# Substitutions in a nanobody against a Porphyromonas Rieske protein

The target is a Rieske domain-containing protein from Porphyromonas sp. COT-239 OH1446, possibly one domain of it: MPVHYELHLADPRFRPLSTPGGVVLITQAETSIDALGLGGLIVVRSPLEADRFFAYDLACPLERSREHRLHLDELEAVCETCHSHFDLLSGHGAPLSGPAESPLGRYRALYDRDRGVVSIRP

The binder starts as this 122-residue nanobody: QVQLQESGGGLVQAGGSLRLSCAASGTTVSSNAMGWYRQAPGKEREFVATILRRGRTYYADSVKGRFTISRDNAKNTVYLQMNSLKPEDTAVYYCAVGRFYGGEFDGGGDYWGQGTQVTVSS

The site includes the target's strand residues G21 to L25, L72, D73, E76, H85 and D87, along with helical P16 and loop residues such as R13, E74, L75 and L89. Numbering is sequential along each chain, with no antibody scheme. All structures and outcomes here are computed, so real binding may differ. Each variant alters the binder and is compared with the working design, the best so far.

## 1. Y58N/G103L

What does Y58N/G103L do to the starting nanobody? The calculation disfavors it. The substitutions remove an aromatic ring from CDR2 and add a hydrophobic side chain to CDR3. Neither sequence is placed reliably on the target, so contacts cannot explain the difference, and the start remains the working design.

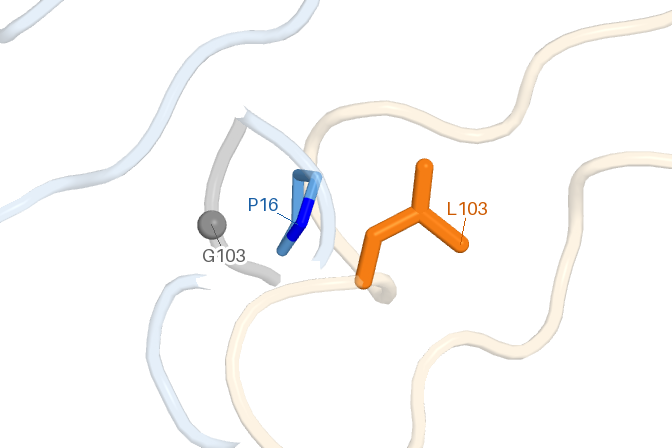
G103L near target P16, with the old binder laid onto the new pose; in close-ups, old side chains are gray, new ones orange and target residues blue. In every panel, a dashed line is a polar contact in that particular model; the discussion ignores those that don't recur across predictions.

## 2. G103D/E104K

How does the binder fare with G103D/E104K in CDR3? The modelled interface improves, and a credible pose emerges. Binder D103 lies against target L25, and their backbones form a hydrogen bond. Binder K104 hydrogen-bonds to the backbone of target R13 and rests against P16 and V24. Lysine plausibly suits this spot because its hydrocarbon stem can cover nonpolar surface while its tip donates a hydrogen bond. Both substitutions are carried forward.

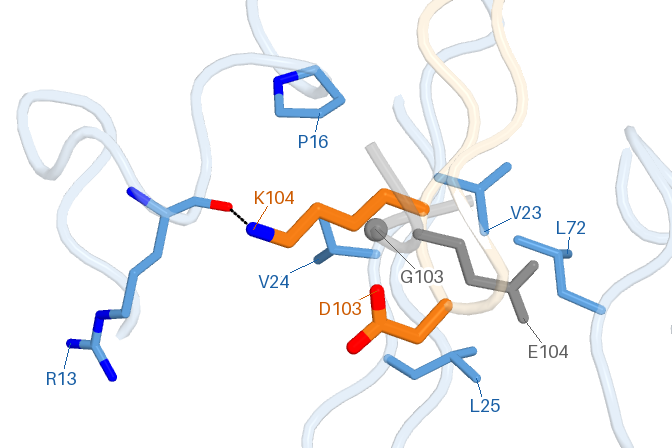
E104K and G103D with target R13, P16, V23, V24, L25 and L72.

## 3. A33N/Y58S

What follows from A33N/Y58S, in CDR1 and CDR2? The variant is strongly disfavored and no longer docks convincingly. Binder A33 sits against target E74 with a backbone hydrogen bond, while binder Y58 hydrogen-bonds to target D87 and contacts L89. Asparagine may crowd the first spot, and serine probably cannot reach across the second. Neither is kept.

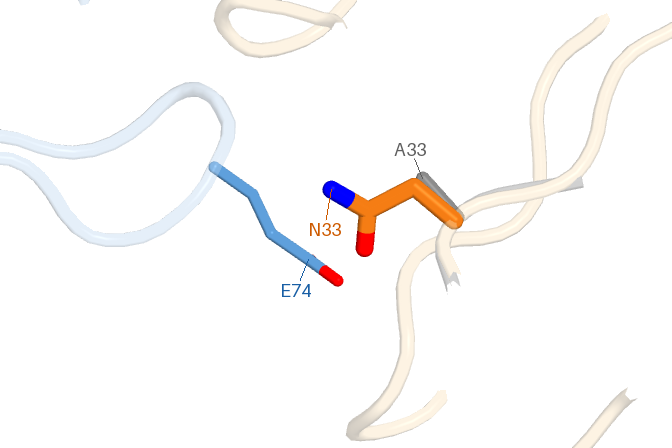
A33N beside target E74, with the variant laid onto the earlier design's pose.

## 4. R54Y/G108D

Is R54Y/G108D a useful exchange? The calculation disfavors it heavily, and the pose becomes uncertain. In CDR2, R54 forms salt bridges with target D73 and E76, which neutral tyrosine cannot reproduce. In CDR3, G108 only grazes target T19, and aspartate adds charge there while restricting the backbone. The lost charge pairing is a plausible cause, though untested alone. The working design stands.

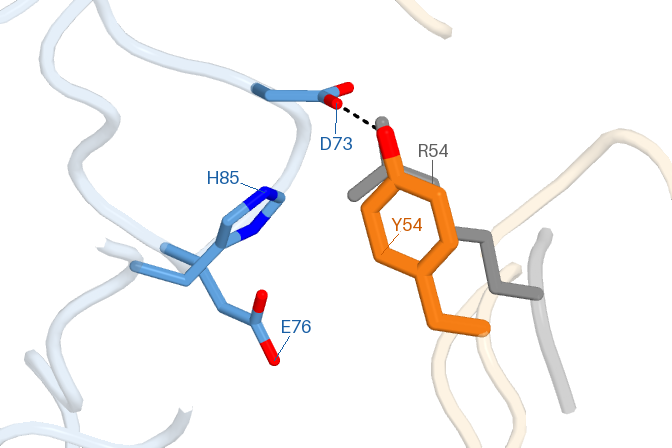
R54Y with target D73, E76 and H85.

## 5. F100L/Y101R/K104R

What happens when CDR3 takes F100L/Y101R/K104R? The trio is predicted to strengthen binding greatly. Binder F100 touches target L72, D73 and E74, whereas the smaller leucine keeps only the nonpolar L72. Position 101 has no persistent partner before or after. Binder R104 preserves lysine's interactions and also lies along target R13. Binder R54 loses its bridge to target E76, so the gain comes despite some lost contacts. All three substitutions enter the working design, with credit shared.

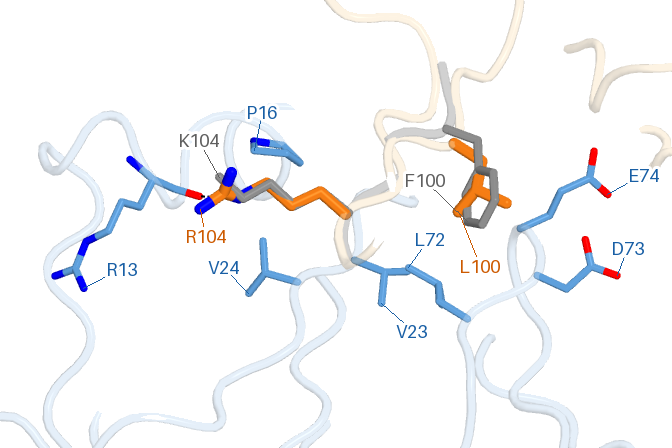
K104R and F100L with target R13, P16, V23, V24, L72, D73 and E74.

## 6. Y59F/G107F

How does the complex respond to Y59F/G107F? The modelled interface improves markedly. In CDR2, position 59 only brushes target L48, with or without its hydroxyl. In CDR3, G107 skims target G21 and G22, whereas phenylalanine settles against target L75. This new hydrophobic contact is the likelier explanation, although the pair is not separated. Both are retained.

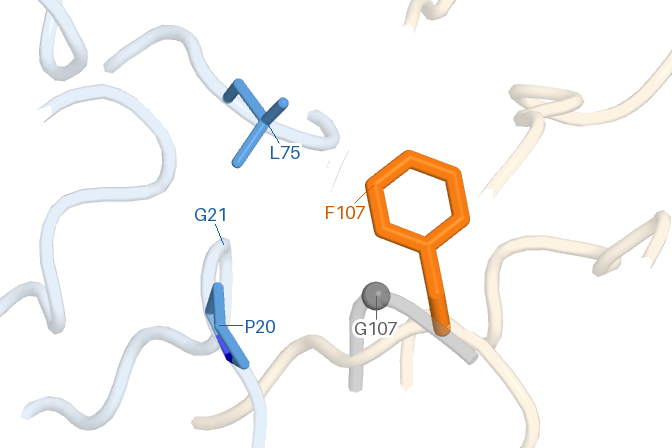
G107F with target P20, G21 and L75.

## 7. L100D/D103G/F105P

What does L100D/D103G/F105P do in CDR3? It is predicted to destabilize the complex severely, and the binder shifts. Aspartate at 100 abandons target L72, and glycine at 103 loses target L25. Binder F105 normally contacts target V23, E74 and L75 and pairs with the V23 backbone. Proline, which has no amide hydrogen to donate, ends up against target P47 instead. Framework Y37 also loses target T19 and P20. Disrupted backbone pairing probably contributes, and the variant is dropped.

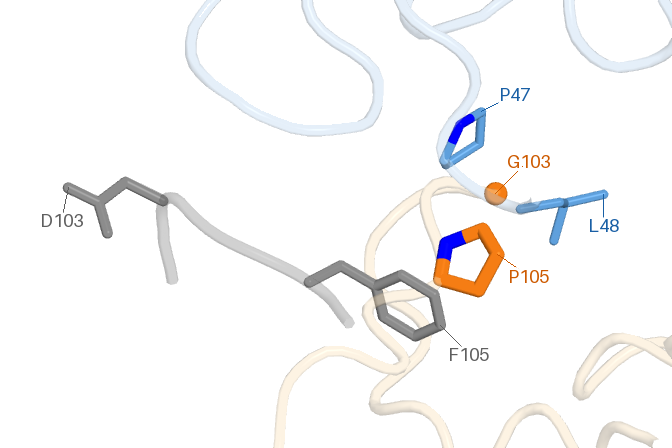
F105P and D103G with target P47 and L48, the old binder laid onto the new pose.

## 8. A33L/F105Y

What comes of enlarging two side chains with A33L/F105Y? The modelled interface deteriorates sharply. Binder L33 keeps alanine's contacts and adds target L75, while Y105 keeps phenylalanine's partners. Elsewhere, binder R53 gains a salt bridge to target E74, but binder L52 loses target L75 and framework F47 loses target L48. Extra bulk may displace neighbors, though the contacts hardly explain so large a decline. Neither substitution is kept.

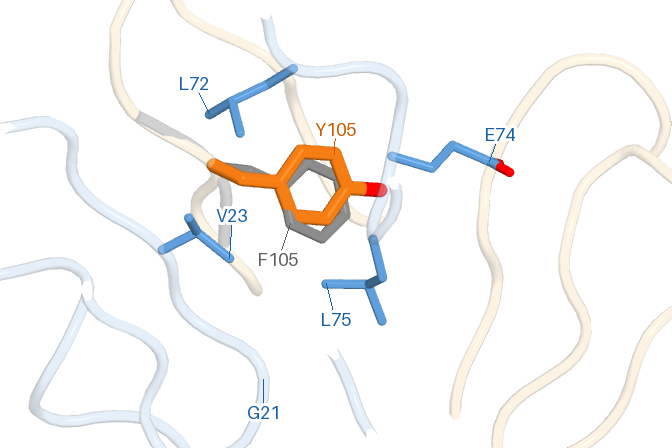
F105Y with target G21, V23, L72, E74 and L75.

## 9. R53L/D103G/F107M

Where does R53L/D103G/F107M lead? It is predicted to weaken binding greatly. Leucine at 53 in CDR2 retains the backbone hydrogen bond to target E74 but forfeits the salt bridge to D73. Glycine at 103 still pairs with the target L25 backbone but no longer nestles against that residue. Methionine at 107 leaves target L75 and makes a backbone hydrogen bond to T19. Backbone bonds apparently cannot make up for the lost side-chain interactions, and the working design is unchanged.

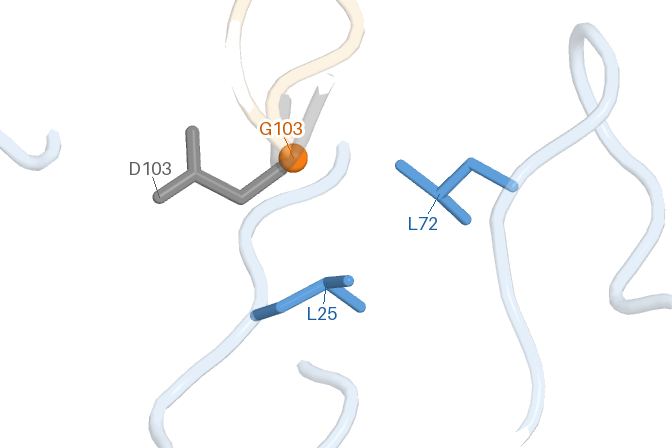
D103G with target L25 and L72.

## 10. G102S/F105L

What is the effect of G102S/F105L in CDR3? The calculation rates it about level with the working design, which stays. Position 102 remains at the fringe of target L25 and L72. Binder L105 keeps phenylalanine's contacts and backbone bond, suggesting that a ring is not essential. Binder D103 loosens against target L25, perhaps offset by gains such as a salt bridge from framework E44 to target R113.

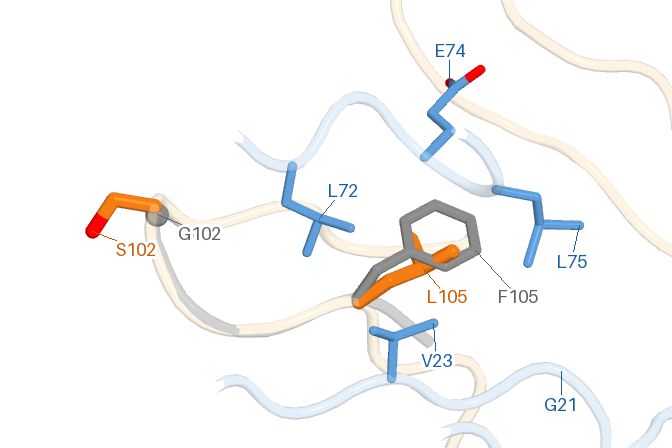
F105L and G102S with target G21, V23, L72, E74 and L75.

## 11. F59T/D106P

How does F59T/D106P compare? It is strongly disfavored by the calculation and set aside. Position 59 stays marginal to target L48, while proline at 106 largely gives up aspartate's contact with target P16. Proline may strain CDR3 beside the paired backbone of residue 105, or the ring at 59 may support the binder itself. The small contact changes do not settle this.

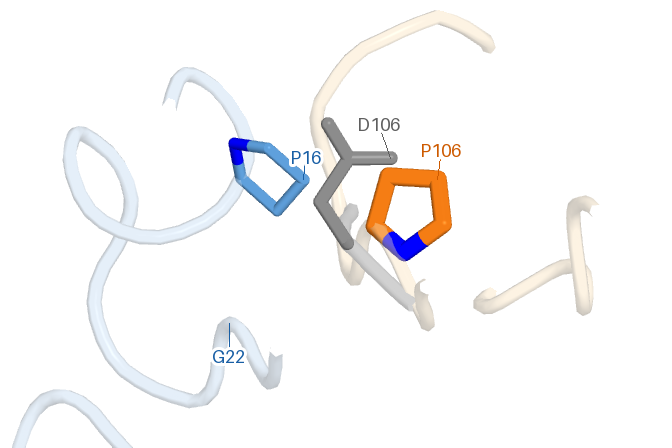
D106P with target P16 and G22.

## 12. R54K/F105I

What do the chemically conservative substitutions R54K/F105I bring? They are predicted to weaken binding. Lysine keeps the charge at 54 but pairs with target E76 instead of D73. Isoleucine preserves the contacts at 105 and adds target L72, while binder F47 loses target L48. The exact acidic partner may matter, or isoleucine's branching may fit less well than leucine's. Neither is adopted.

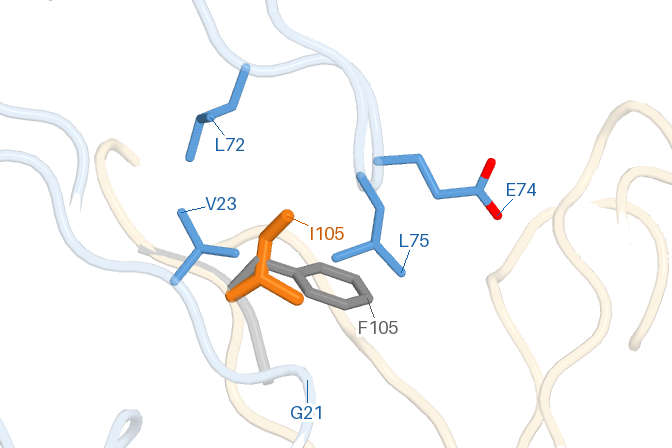
F105I with target G21, V23, L72, E74 and L75.

## 13. Y58R/D110L

What results from Y58R/D110L? The pair is predicted to destabilize the complex substantially, and the binder moves. Arginine at 58 loses tyrosine's hold on target D87 and L89, merely skirting E76, H85 and S97. In CDR3, leucine at 110 reaches target P47, where aspartate has no lasting partner. Every replacement of Y58 so far belongs to a disfavored variant, suggesting that its ring and hydroxyl suit this mixed surface. The working design holds.

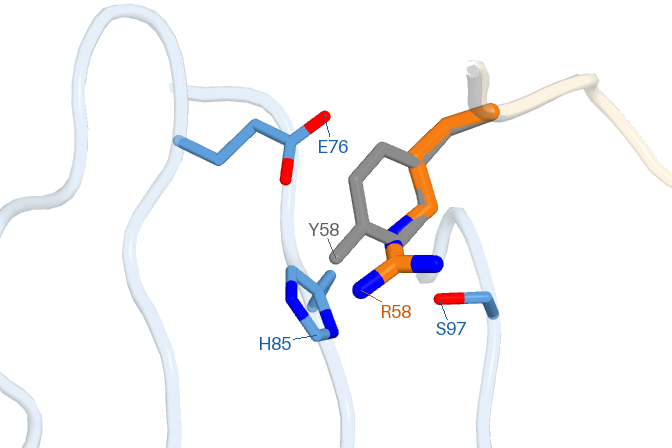
Y58R with target E76, H85 and S97, the old binder laid onto the new pose.

## 14. A33N/F107M

How do A33N/F107M behave together? The modelled interface deteriorates greatly. Asparagine at 33 still touches target E74 but loses the backbone hydrogen bond. Methionine at 107 trades target L75 for G21, and binder F47 loses target L48. The result fits a preference for a small residue at 33 and a rigid ring at 107, without isolating either. Both substitutions are discarded.

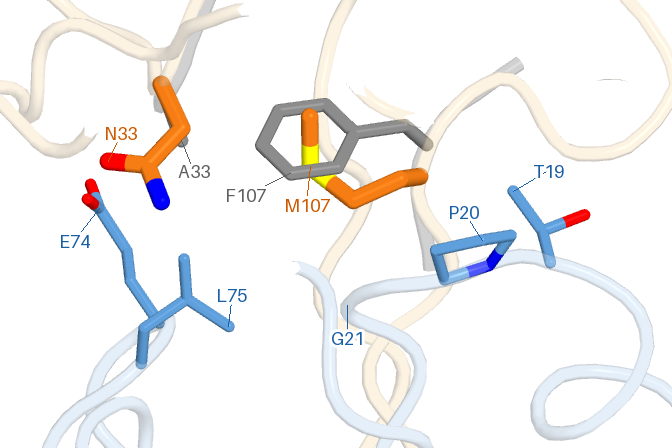
F107M and A33N with target T19, P20, G21, E74 and L75.

## 15. L100F/D103L

What does added hydrophobic bulk from L100F/D103L achieve? The calculation disfavors it. Binder positions 100 and 103 keep their contacts with target L72 and L25, respectively. Binder R53 gains a bridge to target E74, while binder F47 loses target L48. These changes give no clear cause, and the working design is retained.

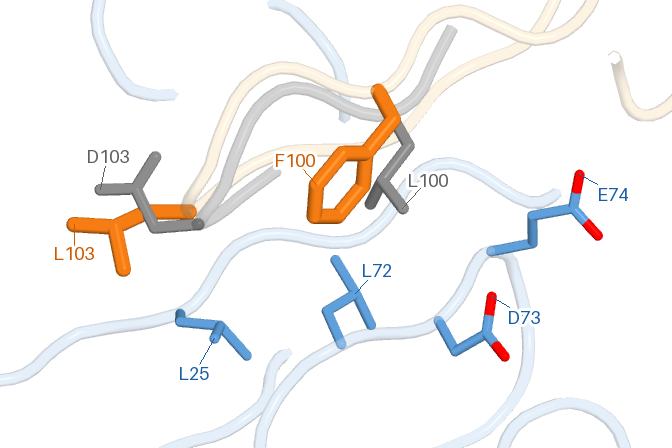
D103L and L100F with target L25, L72, D73 and E74.

## The best design and what the target favors

The overall best is variant 6, which carries Y59F/F100L/Y101R/G103D/E104R/G107F. It has a confidently modelled interface and is predicted to bind far better than the start.

Its sequence is: QVQLQESGGGLVQAGGSLRLSCAASGTTVSSNAMGWYRQAPGKEREFVATILRRGRTYFADSVKGRFTISRDNAKNTVYLQMNSLKPEDTAVYYCAVGRLRGDRFDFGGDYWGQGTQVTVSS

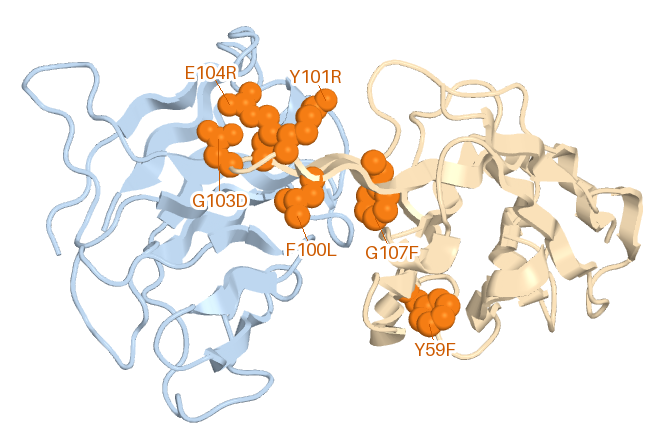
The final complex, with the target pale blue, the binder pale orange and side chains that differ from the start as orange spheres.

The predictions favor a CDR3 whose backbone at 103 and 105 pairs with target L25 and V23. Around this pairing they favor leucine at 100 against target L72, aspartate at 103, phenylalanine or leucine at 105, and phenylalanine at 107 against target L75. Arginine at 104 reaches the target R13 backbone and joins binder D106 against target P16.

Beyond CDR3, they favor a small alanine at 33 beside target E74, arginines at 53 and 54 facing target D73, and tyrosine at 58 spanning target D87 and L89. Framework Y37 and F47 add support at target T19, P20, P47 and L48.

Because substitutions come in groups, each preference is an inference. The calculations argue against proline at 105 or 106, glycine at 103, methionine at 107, larger residues at 33, and replacing R53, R54 or Y58.